The target is PH and SEC7 domain-containing protein 1-like isoform X3 from Dinothrombium tinctorium, or possibly one domain of it.

Target sequence: MLFTTVQNVLYMTDAESTKILANKLYNLNGFKKLDVANLLARKGRYWQMVAAEFFKNFDFSNESLDAALRKVFELIGNIDGVEDAKLLLKRFGLRYRQCNRTFISAIVVSKLTVKLMALNNNLHGKQVDHKVSCDEFIECVAGLNDGDDFAPDILKELYESIRKQPLYLKW

Starting minibinder: SKEELLKEKEKALEEFIKQVKEFIKEFKKKGGKIPKEELREFLLKKLKEAKLPEVLVVFIEKNADEIIKEMEKN

Here is the predicted structure of the unmutated complex.
Amino acid sequence: MLFTTVQNVLYMTDAESTKILANKLYNLNGFKKLDVANLLARKGRYWQMVAAEFFKNFDFSNESLDAALRKVFELIGNIDGVEDAKLLLKRFGLRYRQCNRTFISAIVVSKLTVKLMALNNNLHGKQVDHKVSCDEFIECVAGLNDGDDFAPDILKELYESIRKQPLYLKW
Amino acid sequence: SKEELLKEKEKALEEFIKQVKEFIKEFKKKGGKIPKEELREFLLKKLKEAKLPEVLVVFIEKNADEIIKEMEKN
């Protein structure tokens, strides 16, 4: 009964409901992929808690950033049209940094992730006059590692990975 | 307190239901001239204004059409 369900949900604490909702989102239990992406991008402490619980389902240890992103996008689908995609990527970055302490901070992970998304959209966009070269990408992210550069070989691998295969299917 | 929080949640839900039911009554008085999309939009607008737990907001959003149908019965 919808009325009984509404009352049961009404009485849940935020601590209980964030864990339950995160599990349902991860398993696509009652939610479509677009629902998951939009909810995980919602502003506010509640949604920060839901996203933190959601990302606990991923173990990114010893995974490159592109591989980790593809795992997430396989679940949440195309993020075009997500109201605050940067917030979603920041929340991903927190989890990725927890699993890969070799990064200085989650902020650095988030900044690099934003640059990878921009690269993906440039290389795989239909109406792009100039496709960014690998050297241009490396220059674009210069100093992004908290004032230092990422190892060029790592950036070259990220570039080629995204050039060969989009991070997510647009549609 | 836990009891005060529960009372606030119940009051918020009661007020939300009251507002939507009053709008449905006005819609029926006009012979159903207002499109169903307008009723859905009104419900979602009032849902954003209500101080309901976020998980309940999501549930109501996902089940808006069914909830409207149940409110029309009562």

Every structure and binding change described here is a computational prediction, not an experimental observation.

## Positions 55 and 74

Would the binder's Val55→Gly/Asn74→Gln variant bind better or worse than the starting design? Neither; predicted binding is about the same. Val55 rests against the target's Val9 and Ser17, whereas glycine, with no side chain, only grazes them and Tyr46. Gln74 just reaches the target's Phe3. The valine's contacts appear dispensable, and the starting design stays.

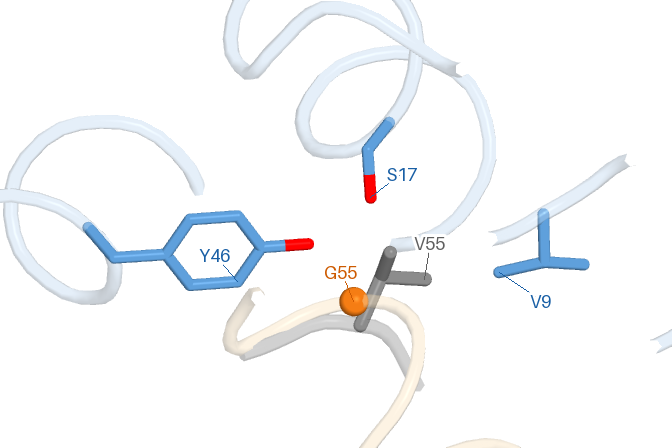
Val55→Gly beside the target's Val9, Ser17 and Tyr46, with the old side chain gray, the new residue orange and target residues blue. Dashes in these pictures mark polar contacts in a single prediction; some don't hold up in repeat predictions, and the text doesn't count them.

## Positions 9, 27, 56 and 74

Does the binder attach better after Lys9→Arg/Phe27→Ala/Leu56→Val/Asn74→Gln? Yes, it is predicted to attach better, and all four replacements carry forward.

Like the lysine before it, Arg9 lies against the target's Leu10, but it adds hydrogen bonds to the backbone of Leu10 and Met12. Arginine's guanidinium group is well suited to reaching backbone carbonyls. The shorter Val56 keeps the target's Val9 and Leu10 but loses Val6, while binder positions 27 and 74 make no lasting contact. The new hydrogen bonds may explain the gain, though no replacement is tested alone.

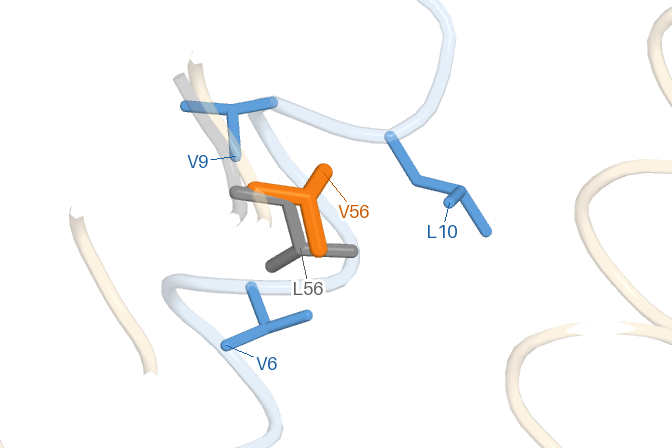
Leu56→Val with the target's Val6, Val9 and Leu10.

## Positions 9, 10, 51 and 62

Is Arg9→Lys/Glu10→Lys/Lys51→Pro/Lys62→Leu better or worse than the best design so far? Far worse in the prediction, which finds no reliable binding position, so the variant is dropped.

Only the old contacts offer clues. Besides Arg9's backbone bonds, the replacements put at risk Glu10's hydrogen bond to the target's Tyr11 and remove Lys62's salt bridge with the target's Asp35. Lys51 has no stable contact to lose.

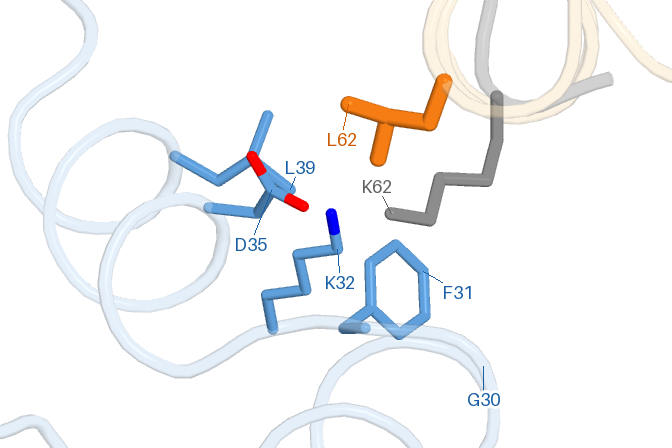
Lys62→Leu with the target's Gly30, Phe31, Lys32, Asp35 and Leu39.

## Positions 9, 10, 62 and 64

Will Arg9→Lys/Glu10→Lys/Lys62→Leu/Ala64→Tyr let the binder engage the target more strongly? No, much less strongly by the prediction, again without a trustworthy structure, and nothing is kept. Ala64 makes no lasting target contact. With Pro51 absent this time, suspicion falls on the three shared replacements, which all alter polar links to the target.

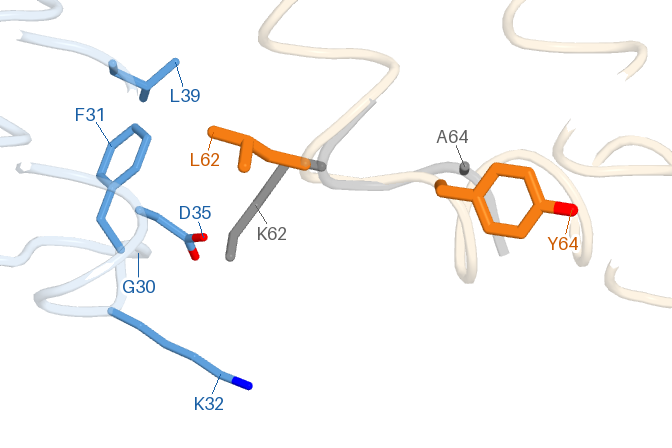
Lys62→Leu and Ala64→Tyr with the target's Gly30, Phe31, Lys32, Asp35 and Leu39.

## Positions 9, 17, 60 and 66

Could Arg9→Met/Ile17→Lys/Ile60→Glu/Glu66→Ile give a tighter hold? No, the expected hold is far looser, the binder's placement is uncertain, and the variant is set aside.

Methionine cannot donate arginine's hydrogen bonds. Ile17 sits against the target's Phe3 and Ile60 brushes its Val6, so charges at these positions plausibly clash with oily surroundings. Glu66 only skims the target's Leu2.

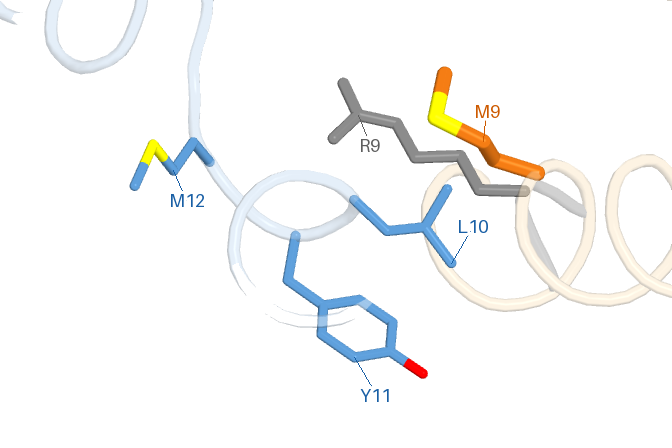
Arg9→Met, laid onto the earlier design's pose, with the target's Leu10, Tyr11 and Met12.

## Positions 13 and 64

Where does Leu13→Phe/Ala64→Pro stand against the best design so far? Ahead in predicted binding, so both replacements stay.

Leu13, in the binder's first helix, contacts the target's Val6. Phenylalanine's broad ring spreads over Phe3, Val6, Gln7 and Leu10, covering more of a largely hydrophobic helix face. That is a plausible source of the gain, although Pro64, which stays clear of the target, could influence the binder's shape. Meanwhile, the salt bridge to the target's Arg42 passes from the binder's Glu61 to Glu54.

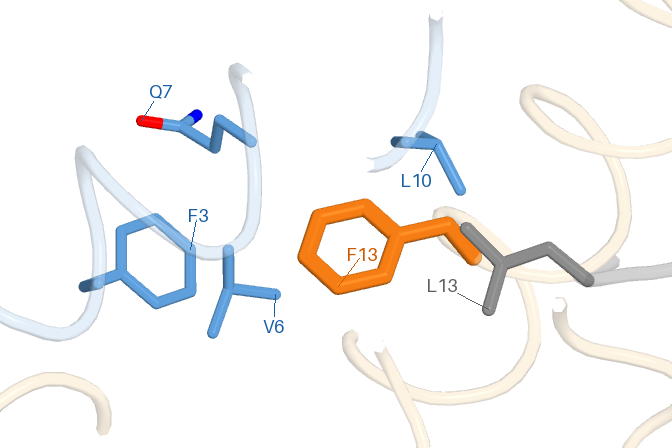
Leu13→Phe with the target's Phe3, Val6, Gln7 and Leu10.

## Positions 55, 67 and 71

Would Val55→Gly/Ile67→Met/Met71→Leu bind better or worse? Better, the prediction says, and this becomes the best design so far.

In the binder's fourth helix, Ile67 only brushes the target's Leu2, Phe3 and Val6. The longer, flexible methionine settles onto Leu2 and Phe3, and Leu71 preserves the old contact with Phe3. Gly55 gives up close contact with the target's Val9, Ser17 and Leu21, but the binder's Val58 picks up Leu21, and Glu61 regains the target's Arg42. Since Gly55 brought no gain in its earlier pairing, the fourth helix may be responsible.

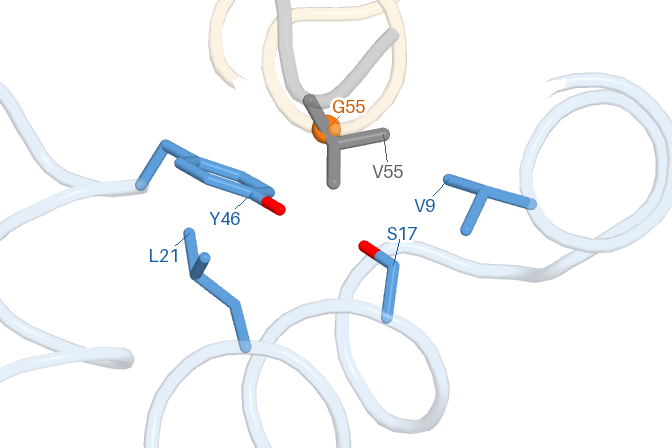
Val55→Gly with the target's Val9, Ser17, Leu21 and Tyr46.

## Positions 13, 61 and 66

Does the binder attach better after Phe13→Leu/Glu61→Tyr/Glu66→Trp? No, it is predicted to attach far less well, and the variant is dropped.

Leu13 no longer reaches the target's Phe3. Tyr61 trades the Arg42 salt bridge for contact with the target's Asp35 and Leu39, and Trp66 meets the target's Thr5 instead of Leu2. The whole binder shifts, losing Arg9's backbone bonds. Perhaps the two bulky rings cannot fit the earlier arrangement.

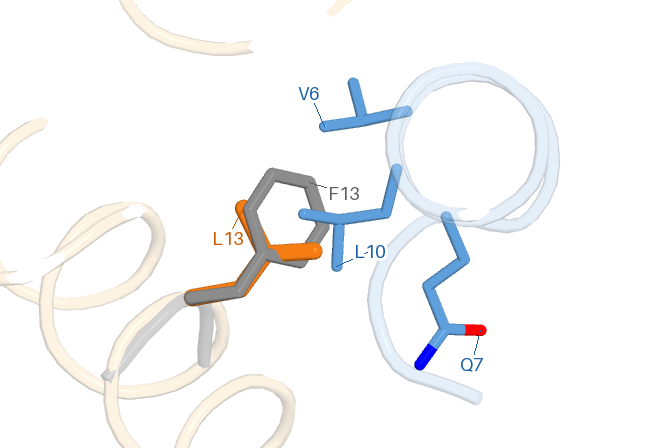
Phe13→Leu, with the old binder laid onto the new pose, beside the target's Val6, Gln7 and Leu10.

## Positions 9, 10, 62 and 67

Is Arg9→Lys/Glu10→Lys/Lys62→Leu/Met67→Ile a better or worse binder? Predicted binding drops steeply, so the best design so far stands.

Lys9 and Lys10 still touch the target's Leu10 and Tyr11, but their hydrogen bonds are gone. Leu62 keeps the target's Phe31 and Leu39 and sheds an unfavorable approach to Arg42, yet forfeits the Asp35 salt bridge. Ile67 loses the target's Phe3. Nonpolar contact alone seems unable to replace the polar links.

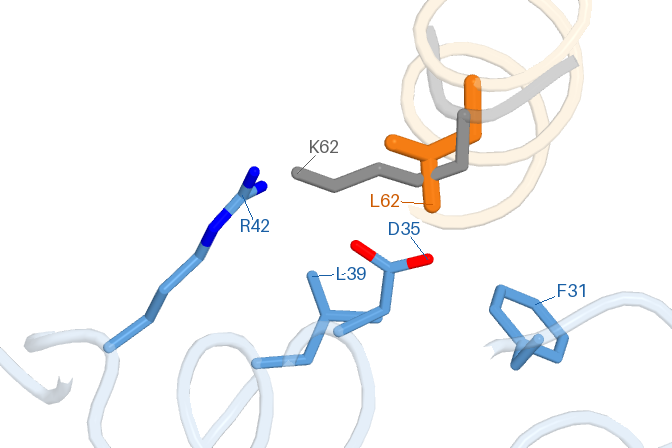
Lys62→Leu with the target's Phe31, Asp35, Leu39 and Arg42.

## Positions 10 and 63

Will Glu10→Ile/Asn63→Gly make the binder engage more strongly? No, far less strongly in the model, and neither is kept.

Isoleucine still leans on the target's Tyr11 but cannot hydrogen bond with it. In a binder loop, glycine loses Asn63's bond to the backbone of the target's Gly30 and most of its contact with Leu2. Arg9's backbone bonds vanish too, suggesting that the disturbance spreads to neighbors.

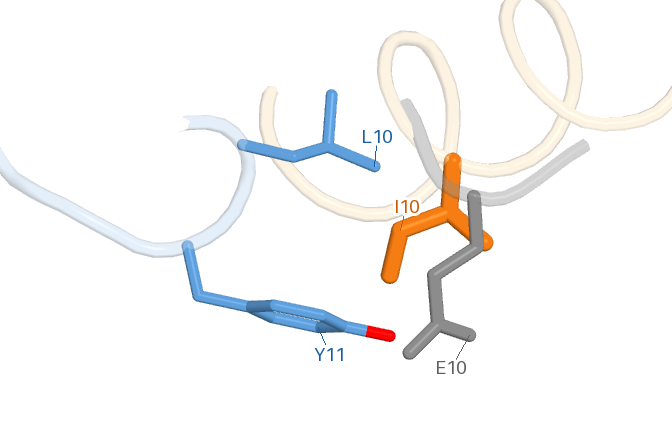
Glu10→Ile with the target's Leu10 and Tyr11.

## Positions 10 and 61

Could Glu10→Trp/Glu61→Trp tighten the hold? No, the predicted hold is much looser, with no dependable structure, so both glutamates stay. They pair with the target's Tyr11 and Arg42, respectively. Tryptophan offers neither their negative charge nor their hydrogen-bond-accepting oxygens, and its bulk may add to the trouble.

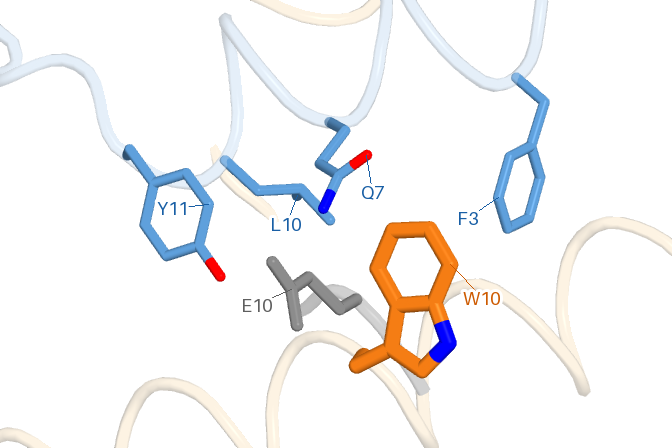
Glu10→Trp with the target's Phe3, Gln7, Leu10 and Tyr11.

## Positions 58 and 70

Where does Val58→Phe/Glu70→Val stand? Behind the best design so far in predicted binding, so it is not kept.

Phe58 adds the target's Phe31 to the valine's contacts with Leu21, Leu39 and Trp47, though the neighboring Phe59 loses the target's Leu2 and Leu21. Val70 touches the target's Phe3 but abandons Glu70's hydrogen bonds to the backbone of Met1, Leu2 and Phe3. A carboxylate suits the exposed backbone NH groups at the start of a helix, and losing it may outweigh the extra ring.

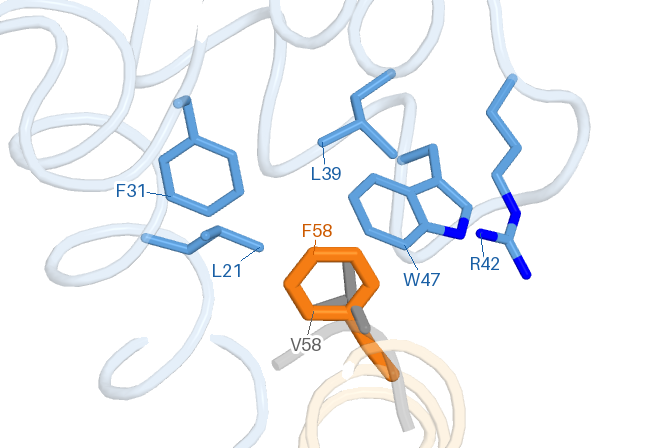
Val58→Phe with the target's Leu21, Phe31, Leu39, Arg42 and Trp47.

## Positions 13 and 70

Would Phe13→Val/Glu70→Leu bind better or worse? Much worse, according to the prediction, and the variant is dropped.

The binder shifts, leaving the small Val13 on the target's Leu10 and Tyr11, away from Phe3, Val6 and Gln7. Leu70 meets the target's Thr5 and cannot make the backbone bonds. Glu10's bond to the target's Tyr11 also goes. Weakening two anchors together probably lets the binder slide.

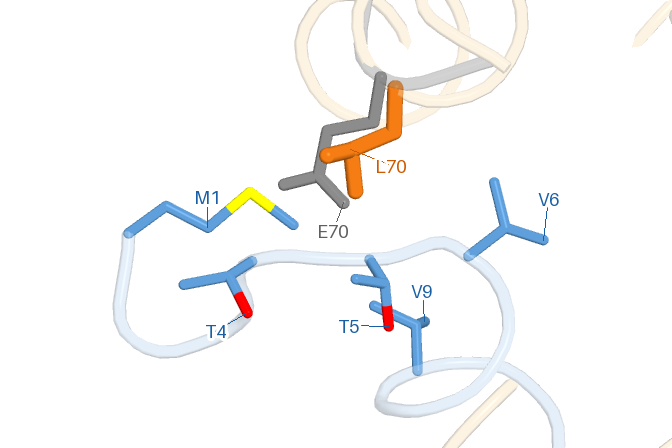
Glu70→Leu, with the old binder laid onto the new pose, beside the target's Met1, Thr4, Thr5, Val6 and Val9.

## Positions 9, 13 and 69

Does the binder attach better after Arg9→Lys/Phe13→Leu/Lys69→Glu? No, it is expected to attach about as before, and the best design so far stays.

Lys9 loses the backbone bonds, Leu13 retains only the target's Val6 and Leu10, and position 69 has no stable contact either way. The contacts do not explain why these losses cost so little. Still, neither Arg9 nor Phe13 appears essential, and Lys9 or Leu13 alone is unlikely to explain the earlier steep drops.

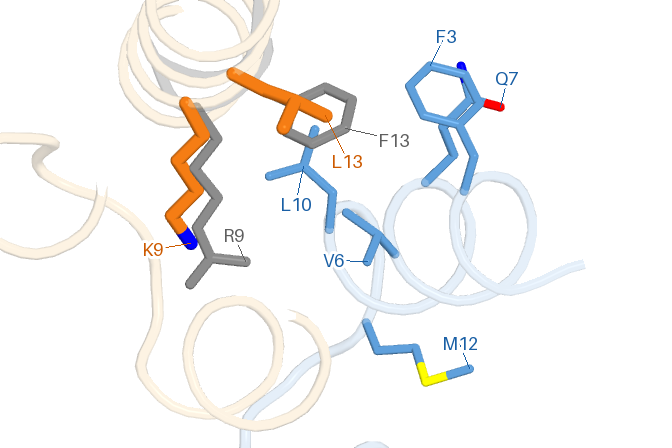
Phe13→Leu and Arg9→Lys with the target's Phe3, Val6, Gln7, Leu10 and Met12.

## Positions 13 and 67

Is Phe13→Thr/Met67→Phe better or worse? Predicted binding falls sharply, and neither replacement carries forward.

The small, polar Thr13 touches only the target's Leu10, and the rigid Phe67 meets Val6 instead of Leu2 and Phe3. Both positions thus let go of the target's Phe3. Position 13 may tolerate leucine yet need more hydrophobic bulk than threonine or valine provides, though the accompanying replacements could share the blame.

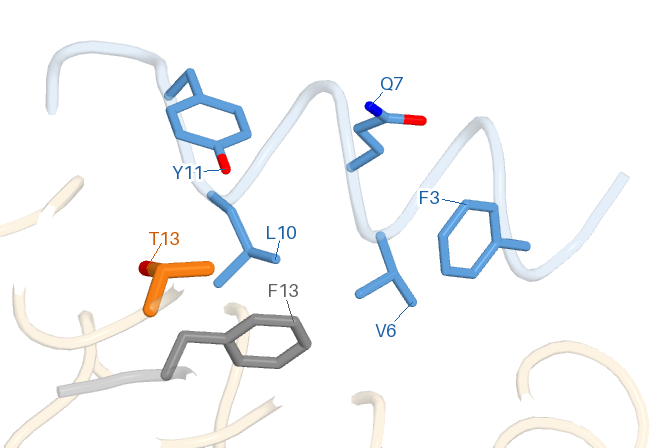
Phe13→Thr with the target's Phe3, Val6, Gln7, Leu10 and Tyr11.

## Positions 10 and 61

Will Glu10→Arg/Glu61→Gly let the binder engage more strongly? No, the computed binding is far weaker, and the variant is dropped.

Arg10 lies against the target's Tyr11 without the hydrogen bond. Gly61 loses the salt bridge to the target's Arg42, and glycine may also loosen its helix. Because the pair fares poorly without tryptophans too, the missing carboxylates seem a likelier cause than bulk alone.

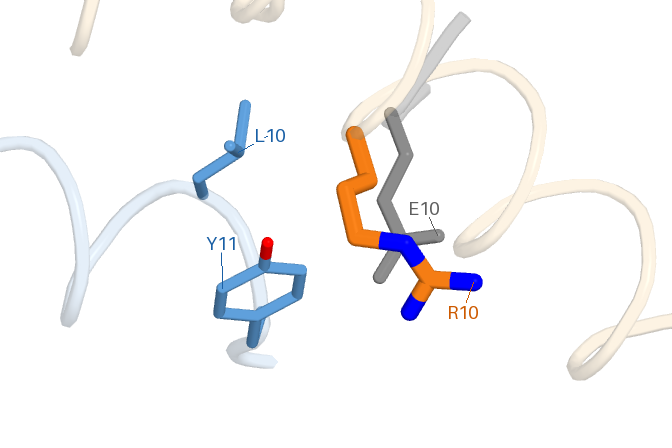
Glu10→Arg with the target's Leu10 and Tyr11.

## What this target wants

The best design overall combines Lys9→Arg/Leu13→Phe/Phe27→Ala/Val55→Gly/Leu56→Val/Ala64→Pro/Ile67→Met/Met71→Leu/Asn74→Gln. It is predicted to bind far better than the start, with a confidently modelled interface.

Final sequence: SKEELLKEREKAFEEFIKQVKEFIKEAKKKGGKIPKEELREFLLKKLKEAKLPEGVVVFIEKNPDEMIKELEKQ

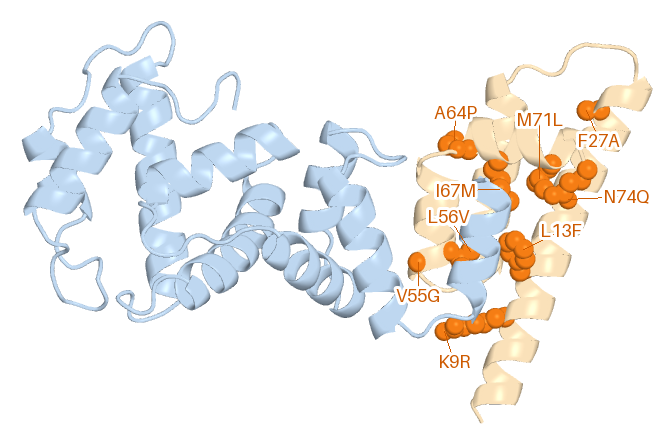
The final complex, with the target pale blue, the binder pale orange and side chains that differ from the start as orange spheres.

The predictions favor hydrophobic cover over the target's first helix, especially Leu2, Phe3, Val6, Val9 and Leu10. The binder supplies it with phenylalanine or leucine at position 13, flexible methionine at 67, and Ile17, Val56, Phe59, Ile60 and Leu71. Its Val58 covers the target's Leu21, Leu39 and Trp47, while position 55 can do without a side chain.

Around that core, they favor matched polar partners: the binder's Glu10 for the target's Tyr11, Glu61 for Arg42, Lys62 for Asp35, Asn63 for the Gly30 backbone and Glu70 for the backbone at the start of the chain. Arg9 adds backbone bonds but appears replaceable by lysine.

Every variant replacing Glu10 is predicted to bind far worse, although always alongside other changes, so individual contributions remain uncertain. With that caveat, the predictions favor avoiding charges in the hydrophobic core, small residues at position 13, and nonpolar or oppositely charged substitutes for the acidic and basic anchors.